# A minibinder against pseudouridine synthase C

The starting design is a 64-residue minibinder that sets two helices against its target, bacterial ribosomal large subunit pseudouridine synthase C.

Target sequence: MAERNKPQIEVLYEDDHLLAVNKPAGVVSVPAPHIQDFKTLQGQIRTWALTEGKPYKPYLLNRLDRDTSGVLLLGKYPRDREALEGIFQDSRTQKTYLAMVKWVPKQAEGSIKIPLEARTGNIKVPAVTHYKILKKIAHASILEVRIETGRRHQIRKHLAAIGHPLVLDREYGDRTFNNQYQRRNKGKGRFFLHSWKTRFFHPFLKKELEIEAPVDY

Starting design: MSEEFRRFIAAKIDYFTDTFEAYKRKNPGASEEAKRRMLAFLIRLFFEDVRRKDEELRRRAAAQ

Here is the predicted structure of the unmutated complex.
């Protein structure tokens, strides 16, 4: 009966070197203090691979926040790690997200170039986020968001900085707005940020691929 | 052997045992050779996990 309650792994793409999955919101990507390996997405994917009879131990090439959903890439074999890790260091790689934000930005498209704090120290580093309005809804909007840099919580911080934080973001959001939103929409307790499309050069196939995690917005 | 290490080993035995049984349930047509190869692979992963945990515990003890 544990299998009935276990999250299913949604495979978006697979070849001899690479695996892509659709990460659900609410699952941490890798082990952390007080979080057991088998509960992380990496741990779940590894168990899935073993029970499917796959002769490899998948490893994450990128990470998404616990409450962020969408495209995650994994390598299969240790010998491929260096080449595959280069995907996210390559300037050709494009990451496109969908985000639900408070209210509607005044401009239909925009760029946010506010430097963000580095993980350690007080140093500000470059960060660039582009957005485009896709859909307007009551008191909110859905944005297409493309990033050139991948700083910690970059999209969440940048959208908040321009007055349009993610709806239900508890860290960077608007508490009053979120409380009202949650009352109107019982059962919805997390923000919507989805890694919708990842476009990259495949180092073994020697061609560009685009992996999409479909979602209704 | 520390209690932490002993508990870790016991948990890993349970995990790999359950995983092999799940593999067999999901692959009822697997040949005996395929099952043997999968079991050998799981045993290797078990020892890799045990070795890493032992190294971690030794590092922590040395840091004190």

The binder covers the end of a target helix, Thr47 to Glu52, and the following loop, Gly53 to Lys57. From the binder's first helix, Tyr15 hydrogen-bonds to target Thr47 and Lys26 forms a salt bridge with target Glu52. Binder Thr19, Phe41, Leu42 and Leu45 gather around target Leu50.

All structures and outcomes here are a structural model's predictions, plausible but untested by experiment. Each trial makes mutations in the binder and is compared with the working design, the best so far.

## The end of the target helix

Trial 1. What does p.Ala22Leu/p.Asn27Asp/p.Leu42Met do to the starting design?

Result: It is predicted to bind much more weakly and is dropped. Originally, binder Ala22 rests against target Thr51, Asn27 hydrogen-bonds to that residue's backbone, and Leu42 touches target Leu50. The variant cannot be placed reliably, so crowding by leucine or repulsion between aspartate and target Glu52 are only possibilities.

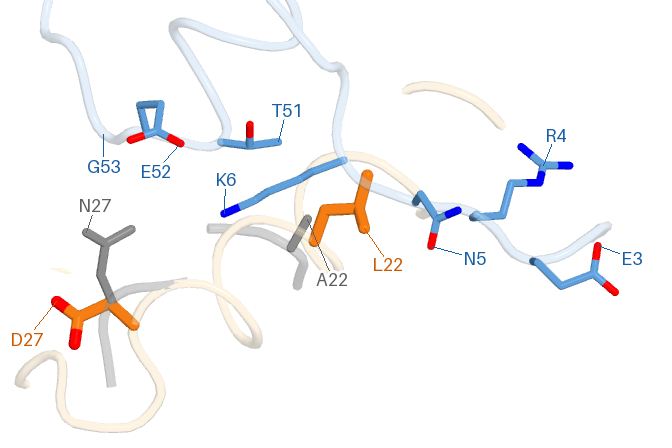
Mutations p.Ala22Leu/p.Asn27Asp near target Thr51 and Glu52, with old side chains gray, new ones orange and target residues blue. Here and below, any dashes link polar atoms that lie close in one sampled model; some don't hold up in repeat predictions, and the text doesn't count them.

Trial 2. How does p.Met38Gln, in the binder's second helix, fare?

Result: This mutation is predicted to boost binding, and Gln38 enters the working design. Like methionine, glutamine lies against target Gly53, but its amide also hydrogen-bonds to the backbone of target Leu50. Helix ends often expose backbone carbonyls, and satisfying one may outweigh the hydrogen bond lost between binder Lys26 and target Thr51.

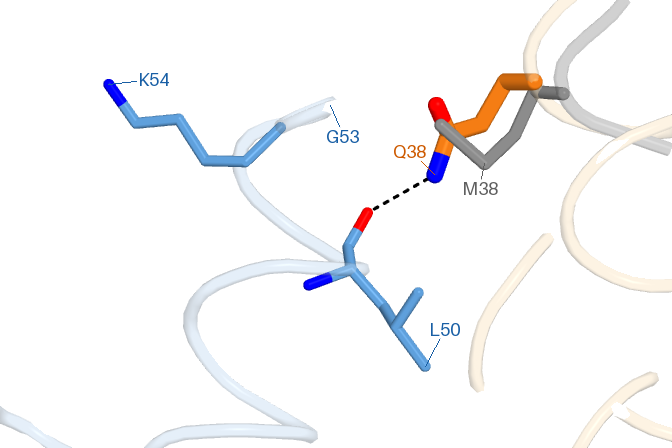
Mutation p.Met38Gln beside target Leu50, Gly53 and Lys54.

Trial 3. What follows from p.Ala11Tyr/p.Asp18Glu/p.Ala22Glu, all in the first helix?

Result: Predicted binding falls sharply, and the set is discarded. Binder Ala11 and Asp18 have no stable contact with the target, whereas Ala22 meets target Thr51. A charged glutamate may fit poorly there, though the variant's position is too uncertain to tell.

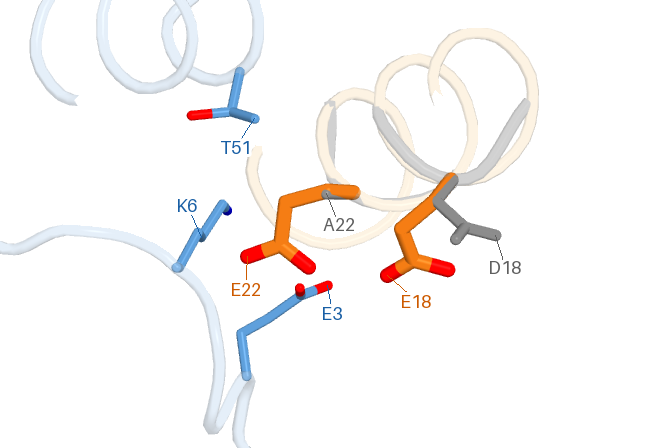
Mutations p.Ala22Glu/p.Asp18Glu overlaid on the earlier design's pose, with target Glu3, Lys6 and Thr51.

Trial 4. What happens with p.Tyr15Phe/p.Gln38Ile, one mutation in each helix?

Result: The pair is predicted to diminish binding greatly and is not kept. Phenylalanine lacks the hydroxyl for bonding to target Thr47, and isoleucine lacks the amide for bonding to the backbone of target Leu50. Either loss could matter, and no dependable arrangement emerges to distinguish them.

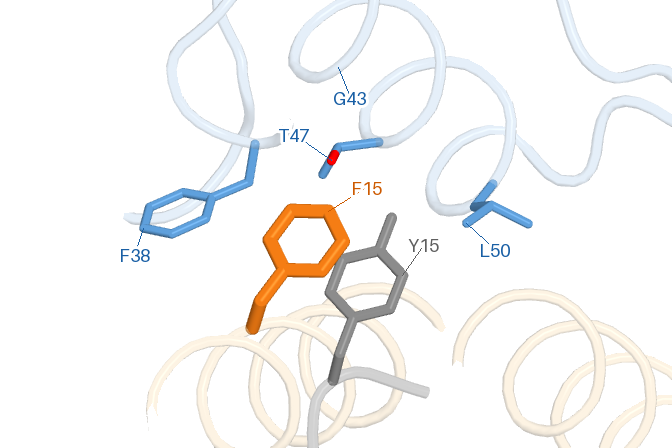
Mutation p.Tyr15Phe with target Thr47 and Leu50.

Trial 5. Where does p.Ala22Glu/p.Gln38Asn/p.Leu45Arg lead?

Result: Much weaker binding is predicted, so the working design stands. The model finds no clear placement. Asparagine may fall short of the backbone that Gln38 reaches, arginine replaces a hydrophobic contact with target Leu50 with a positive charge near target Lys57, and Glu22 again supplants the alanine beside target Thr51.

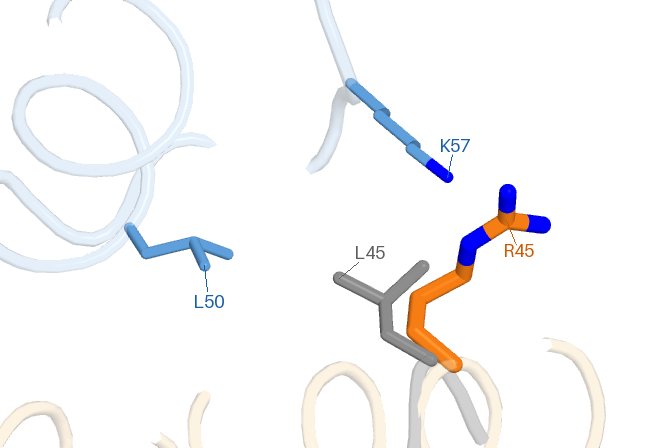
Mutation p.Leu45Arg overlaid on the earlier design's pose, with target Leu50 and Lys57.

## Around target Glu52 and Leu50

Trial 6. What is the effect of p.Lys26Asp/p.Asp49Glu?

Result: This variant is predicted to bind far more weakly and is set aside. Binder Lys26 pairs with target Glu52, despite lying near the like-charged target Lys6, while Asp49 only grazes target Lys57. Turning that salt bridge into a repulsion is the likelier cause, although the new contacts cannot be established.

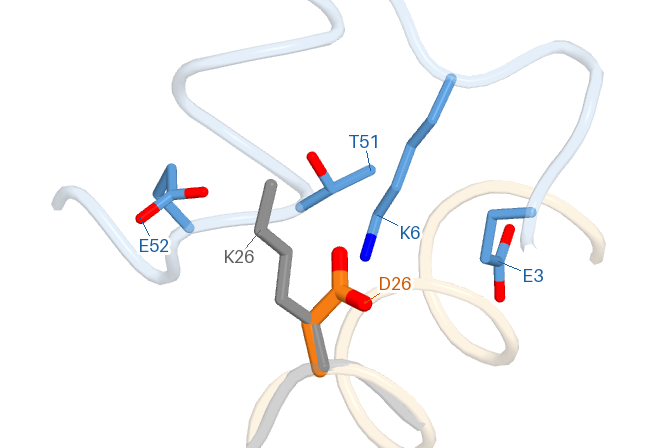
Mutation p.Lys26Asp overlaid on the earlier design's pose, with target Lys6, Thr51 and Glu52.

Trial 7. How does the binder respond to p.Asn27Arg/p.Leu42Phe?

Result: It is predicted to bind more tightly, and both mutations are carried forward. In the binder's loop, Arg27 trades asparagine's hydrogen bond to the target Thr51 backbone for one to the target Glu52 backbone, adding a salt bridge with that glutamate. Phe42 keeps the contact with target Leu50, using a broader side chain.

Elsewhere, binder Tyr15 reaches target Leu50, Lys26 regains its bond to target Thr51, and Gln38 bonds to the backbone of target Lys54. Charge pairing and fuller packing may both contribute.

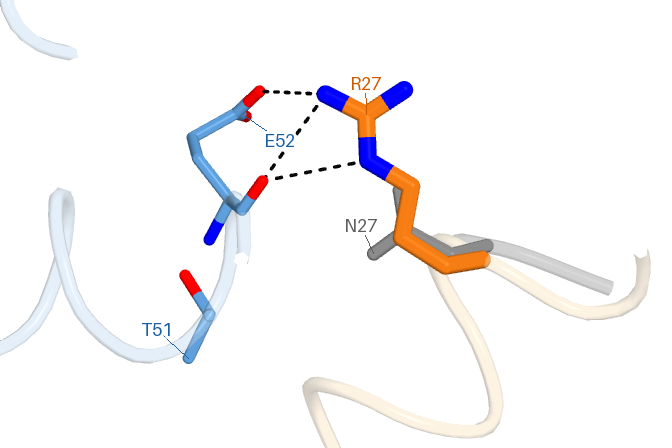
Mutation p.Asn27Arg beside target Thr51 and Glu52.

Trial 8. What does p.Thr19Val, which swaps a hydroxyl for a methyl, achieve?

Result: The swap is predicted to diminish binding, so Thr19 stays. Valine touches target Leu50 as threonine does, and binder Phe16 joins in, but Lys26 loses its hydrogen bond to target Thr51. Extra hydrophobic contact apparently does not compensate for a subtle shift nearby.

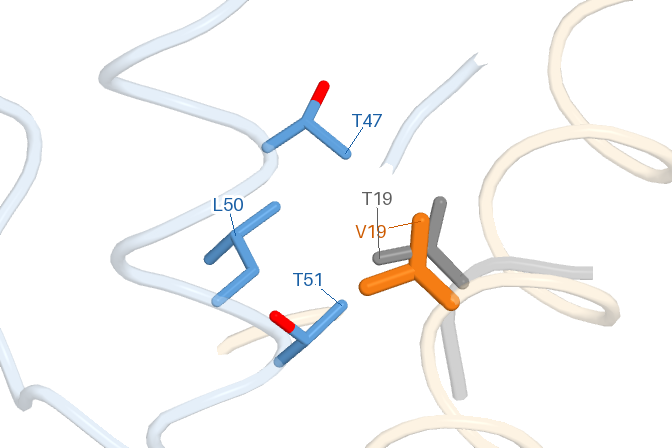
Mutation p.Thr19Val with target Thr47, Leu50 and Thr51.

Trial 9. And what about p.Phe16Tyr/p.Thr19Val/p.Arg27His?

Result: Binding is predicted to weaken, and none is retained. Binder Tyr16 meets target Leu50 more fully than phenylalanine does, and Val19 keeps its contact there. His27 bonds to the backbones of target Thr51 and Glu52 but gives up the salt bridge. Binder Lys26 also leaves target Thr51, and Gln38 loses its bond to target Leu50. Since Val19 alone is unfavorable, histidine cannot simply take the blame.

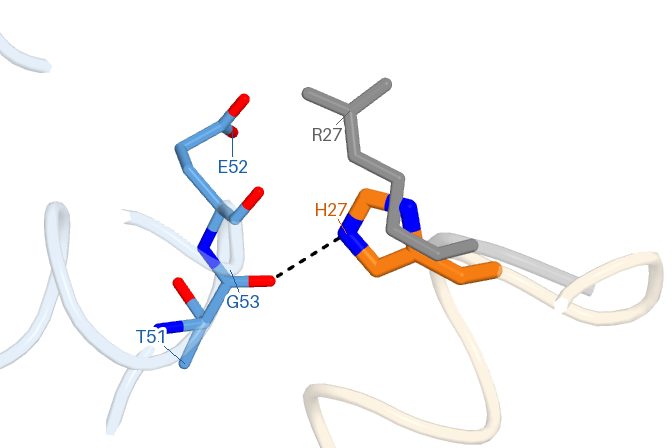
Mutation p.Arg27His beside target Thr51, Glu52 and Gly53.

## The rim of the interface

Trial 10. What comes of p.Asp14Ser/p.Asp18Glu/p.Ala34Glu?

Result: The trio is predicted to boost binding and joins the working design. Binder positions 14 and 34 have no lasting target contact before or after. Glu18 just brushes target Asn5, and Tyr15 loses touch with target Leu50. These contacts do not explain the gain.

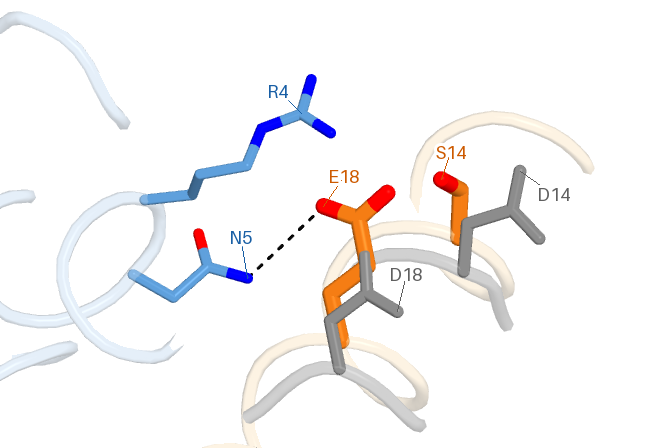
Mutations p.Asp18Glu/p.Asp14Ser with target Arg4 and Asn5.

Trial 11. What if p.Glu18Asp restores the original residue?

Result: Predicted binding is essentially unchanged, and the working design keeps Glu18. The shorter aspartate loses the faint contact with target Asn5 at no evident cost. The preceding gain therefore probably owes more to Ser14, Glu34 or both.

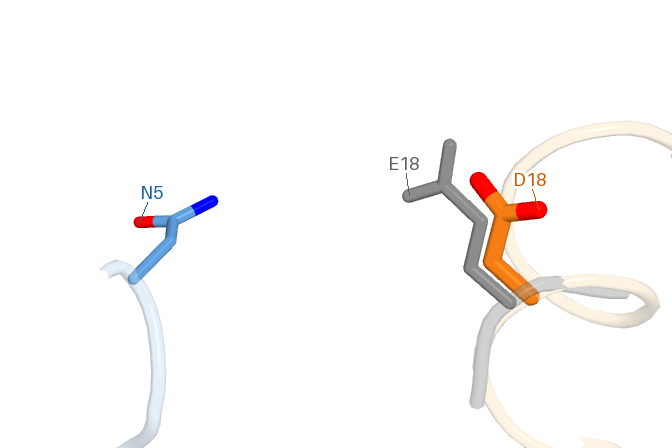
Mutation p.Glu18Asp near target Asn5.

Trial 12. How does p.Ala22Asn/p.Asp49Lys turn out?

Result: The variant is predicted to bind much more weakly and is rejected. In the working design, Ala22 now sits against target Asn5, and Asp49 forms a salt bridge with target Lys57. Asparagine may crowd the first site and lysine repel its partner at the second, but the variant has no trustworthy placement to confirm either.

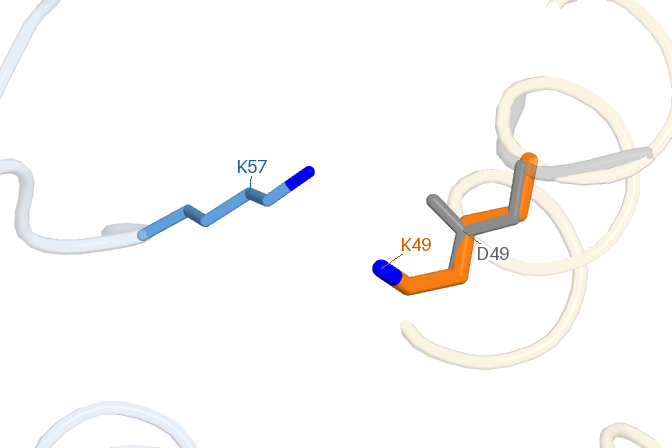
Mutation p.Asp49Lys overlaid on the earlier design's pose, with target Lys57.

## From target Thr47 to the loop

Trial 13. What does p.Tyr15Phe/p.Arg25Met/p.Phe42Ile bring?

Result: A large drop in binding is predicted, leaving the working design as it is. Binder Phe15 still leans on target Thr47 but cannot hydrogen-bond to it. Ile42 hardly reaches target Leu50, although Phe16 gains contact there, and position 25 stays clear of the target. The missing hydroxyl and the smaller side chain at 42 are both plausible causes.

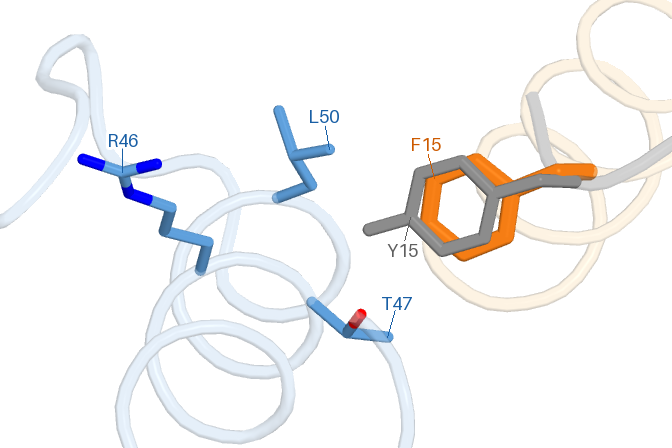
Mutation p.Tyr15Phe with target Arg46, Thr47 and Leu50.

Trial 14. What is the outcome of p.Lys26Asp/p.Gln38Leu/p.Glu48Tyr?

Result: These mutations are predicted to diminish binding severely and are not adopted. They remove the groups through which Lys26 pairs with target Glu52, Gln38 bonds to the target Leu50 backbone, and Glu48 pairs with target Lys57. With the binding mode unresolved, their shares are unknown.

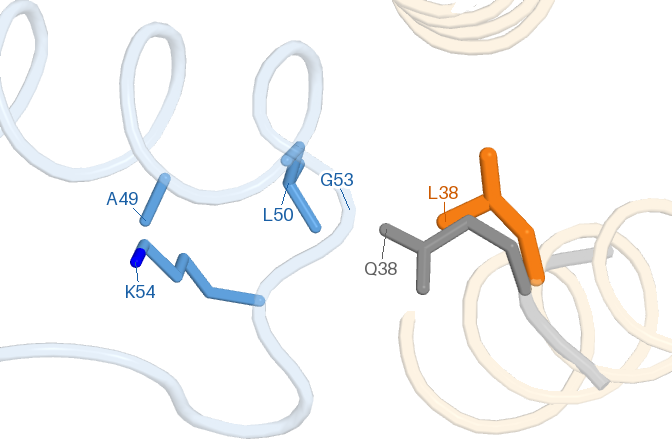
Mutation p.Gln38Leu overlaid on the earlier design's pose, with target Leu50, Gly53 and Lys54.

Trial 15. How does the second helix take p.Phe41Ser/p.Leu45Ile?

Result: The design is predicted to bind far more weakly, so Phe41 and Leu45 remain. Phenylalanine spans target Leu50, Pro55 and Tyr56, whereas serine only skims Pro55. Ile45 keeps target Lys57 but loses Leu50. Binder Tyr15 and Phe16 gain contact with target Leu50, and Arg44 bonds to the target Pro55 backbone, yet these seem poor substitutes for the lost packing.

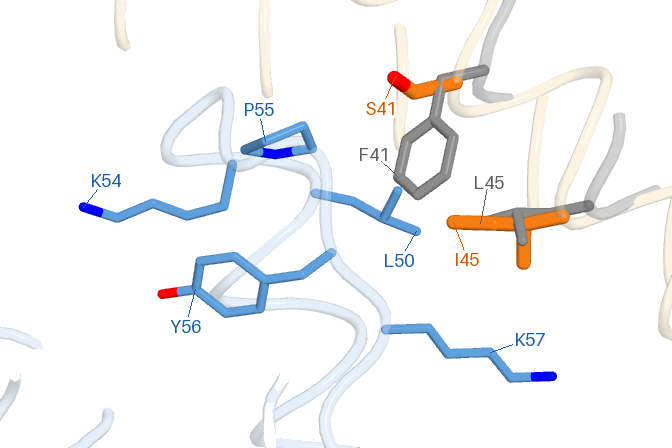
Mutations p.Phe41Ser/p.Leu45Ile with target Leu50, Pro55, Tyr56 and Lys57.

Trial 16. What does p.Tyr15Asp do by itself?

Result: It is predicted to diminish binding greatly, and Tyr15 is retained. Aspartate loses both the packing and the hydrogen bond with target Thr47, making only glancing contact with target Arg4. A short polar side chain apparently cannot replace a ring that holds its hydroxyl out to the target.

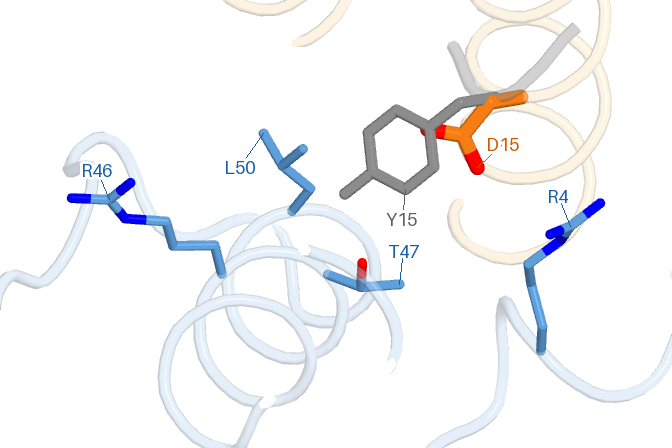
Mutation p.Tyr15Asp with target Arg4, Thr47 and Leu50.

## What the target asks of a binder

The best design is the one from trial 10, carrying p.Asp14Ser/p.Asp18Glu/p.Asn27Arg/p.Ala34Glu/p.Met38Gln/p.Leu42Phe. It has a confidently modelled interface and is predicted to bind far more tightly than the starting design.

Final design: MSEEFRRFIAAKISYFTETFEAYKRKRPGASEEEKRRQLAFFIRLFFEDVRRKDEELRRRAAAQ

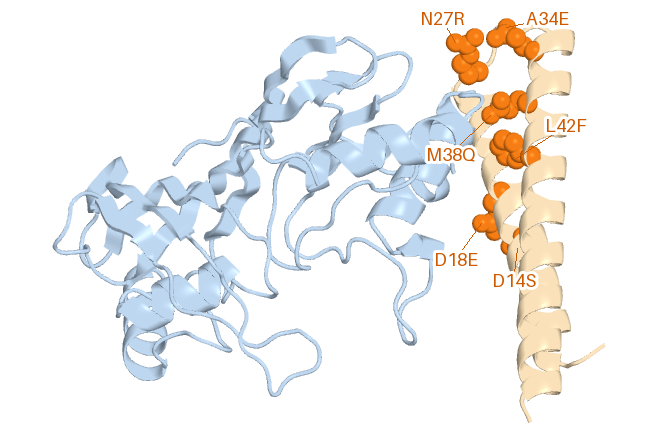
The whole final complex, with the target pale blue, the binder pale orange and side chains that differ from the start as orange spheres.

The predictions favor a hydrophobic cradle for target Leu50, built from binder Phe41, Phe42 and Leu45, with threonine rather than valine at 19. Phe41 also covers the target loop, and Tyr23 covers target Thr51 and Gly53. Single mutations support tyrosine at 15, bonding to target Thr47, and glutamine at 38, bonding to the target backbone.

Around this core they favor complementary charges: Lys26 facing target Glu52, and Glu48 and Asp49 facing target Lys57. Arg27 arrives in a favorable pair, although its salt bridge is not a steady feature of the final interface. Position 18 accepts either acidic residue.

The predictions argue against losing the tyrosine at 15 and, less firmly because the mutations come in combinations, against enlarging Ala22, shrinking Phe41 or Phe42, and reversing the charge at 26 or 49.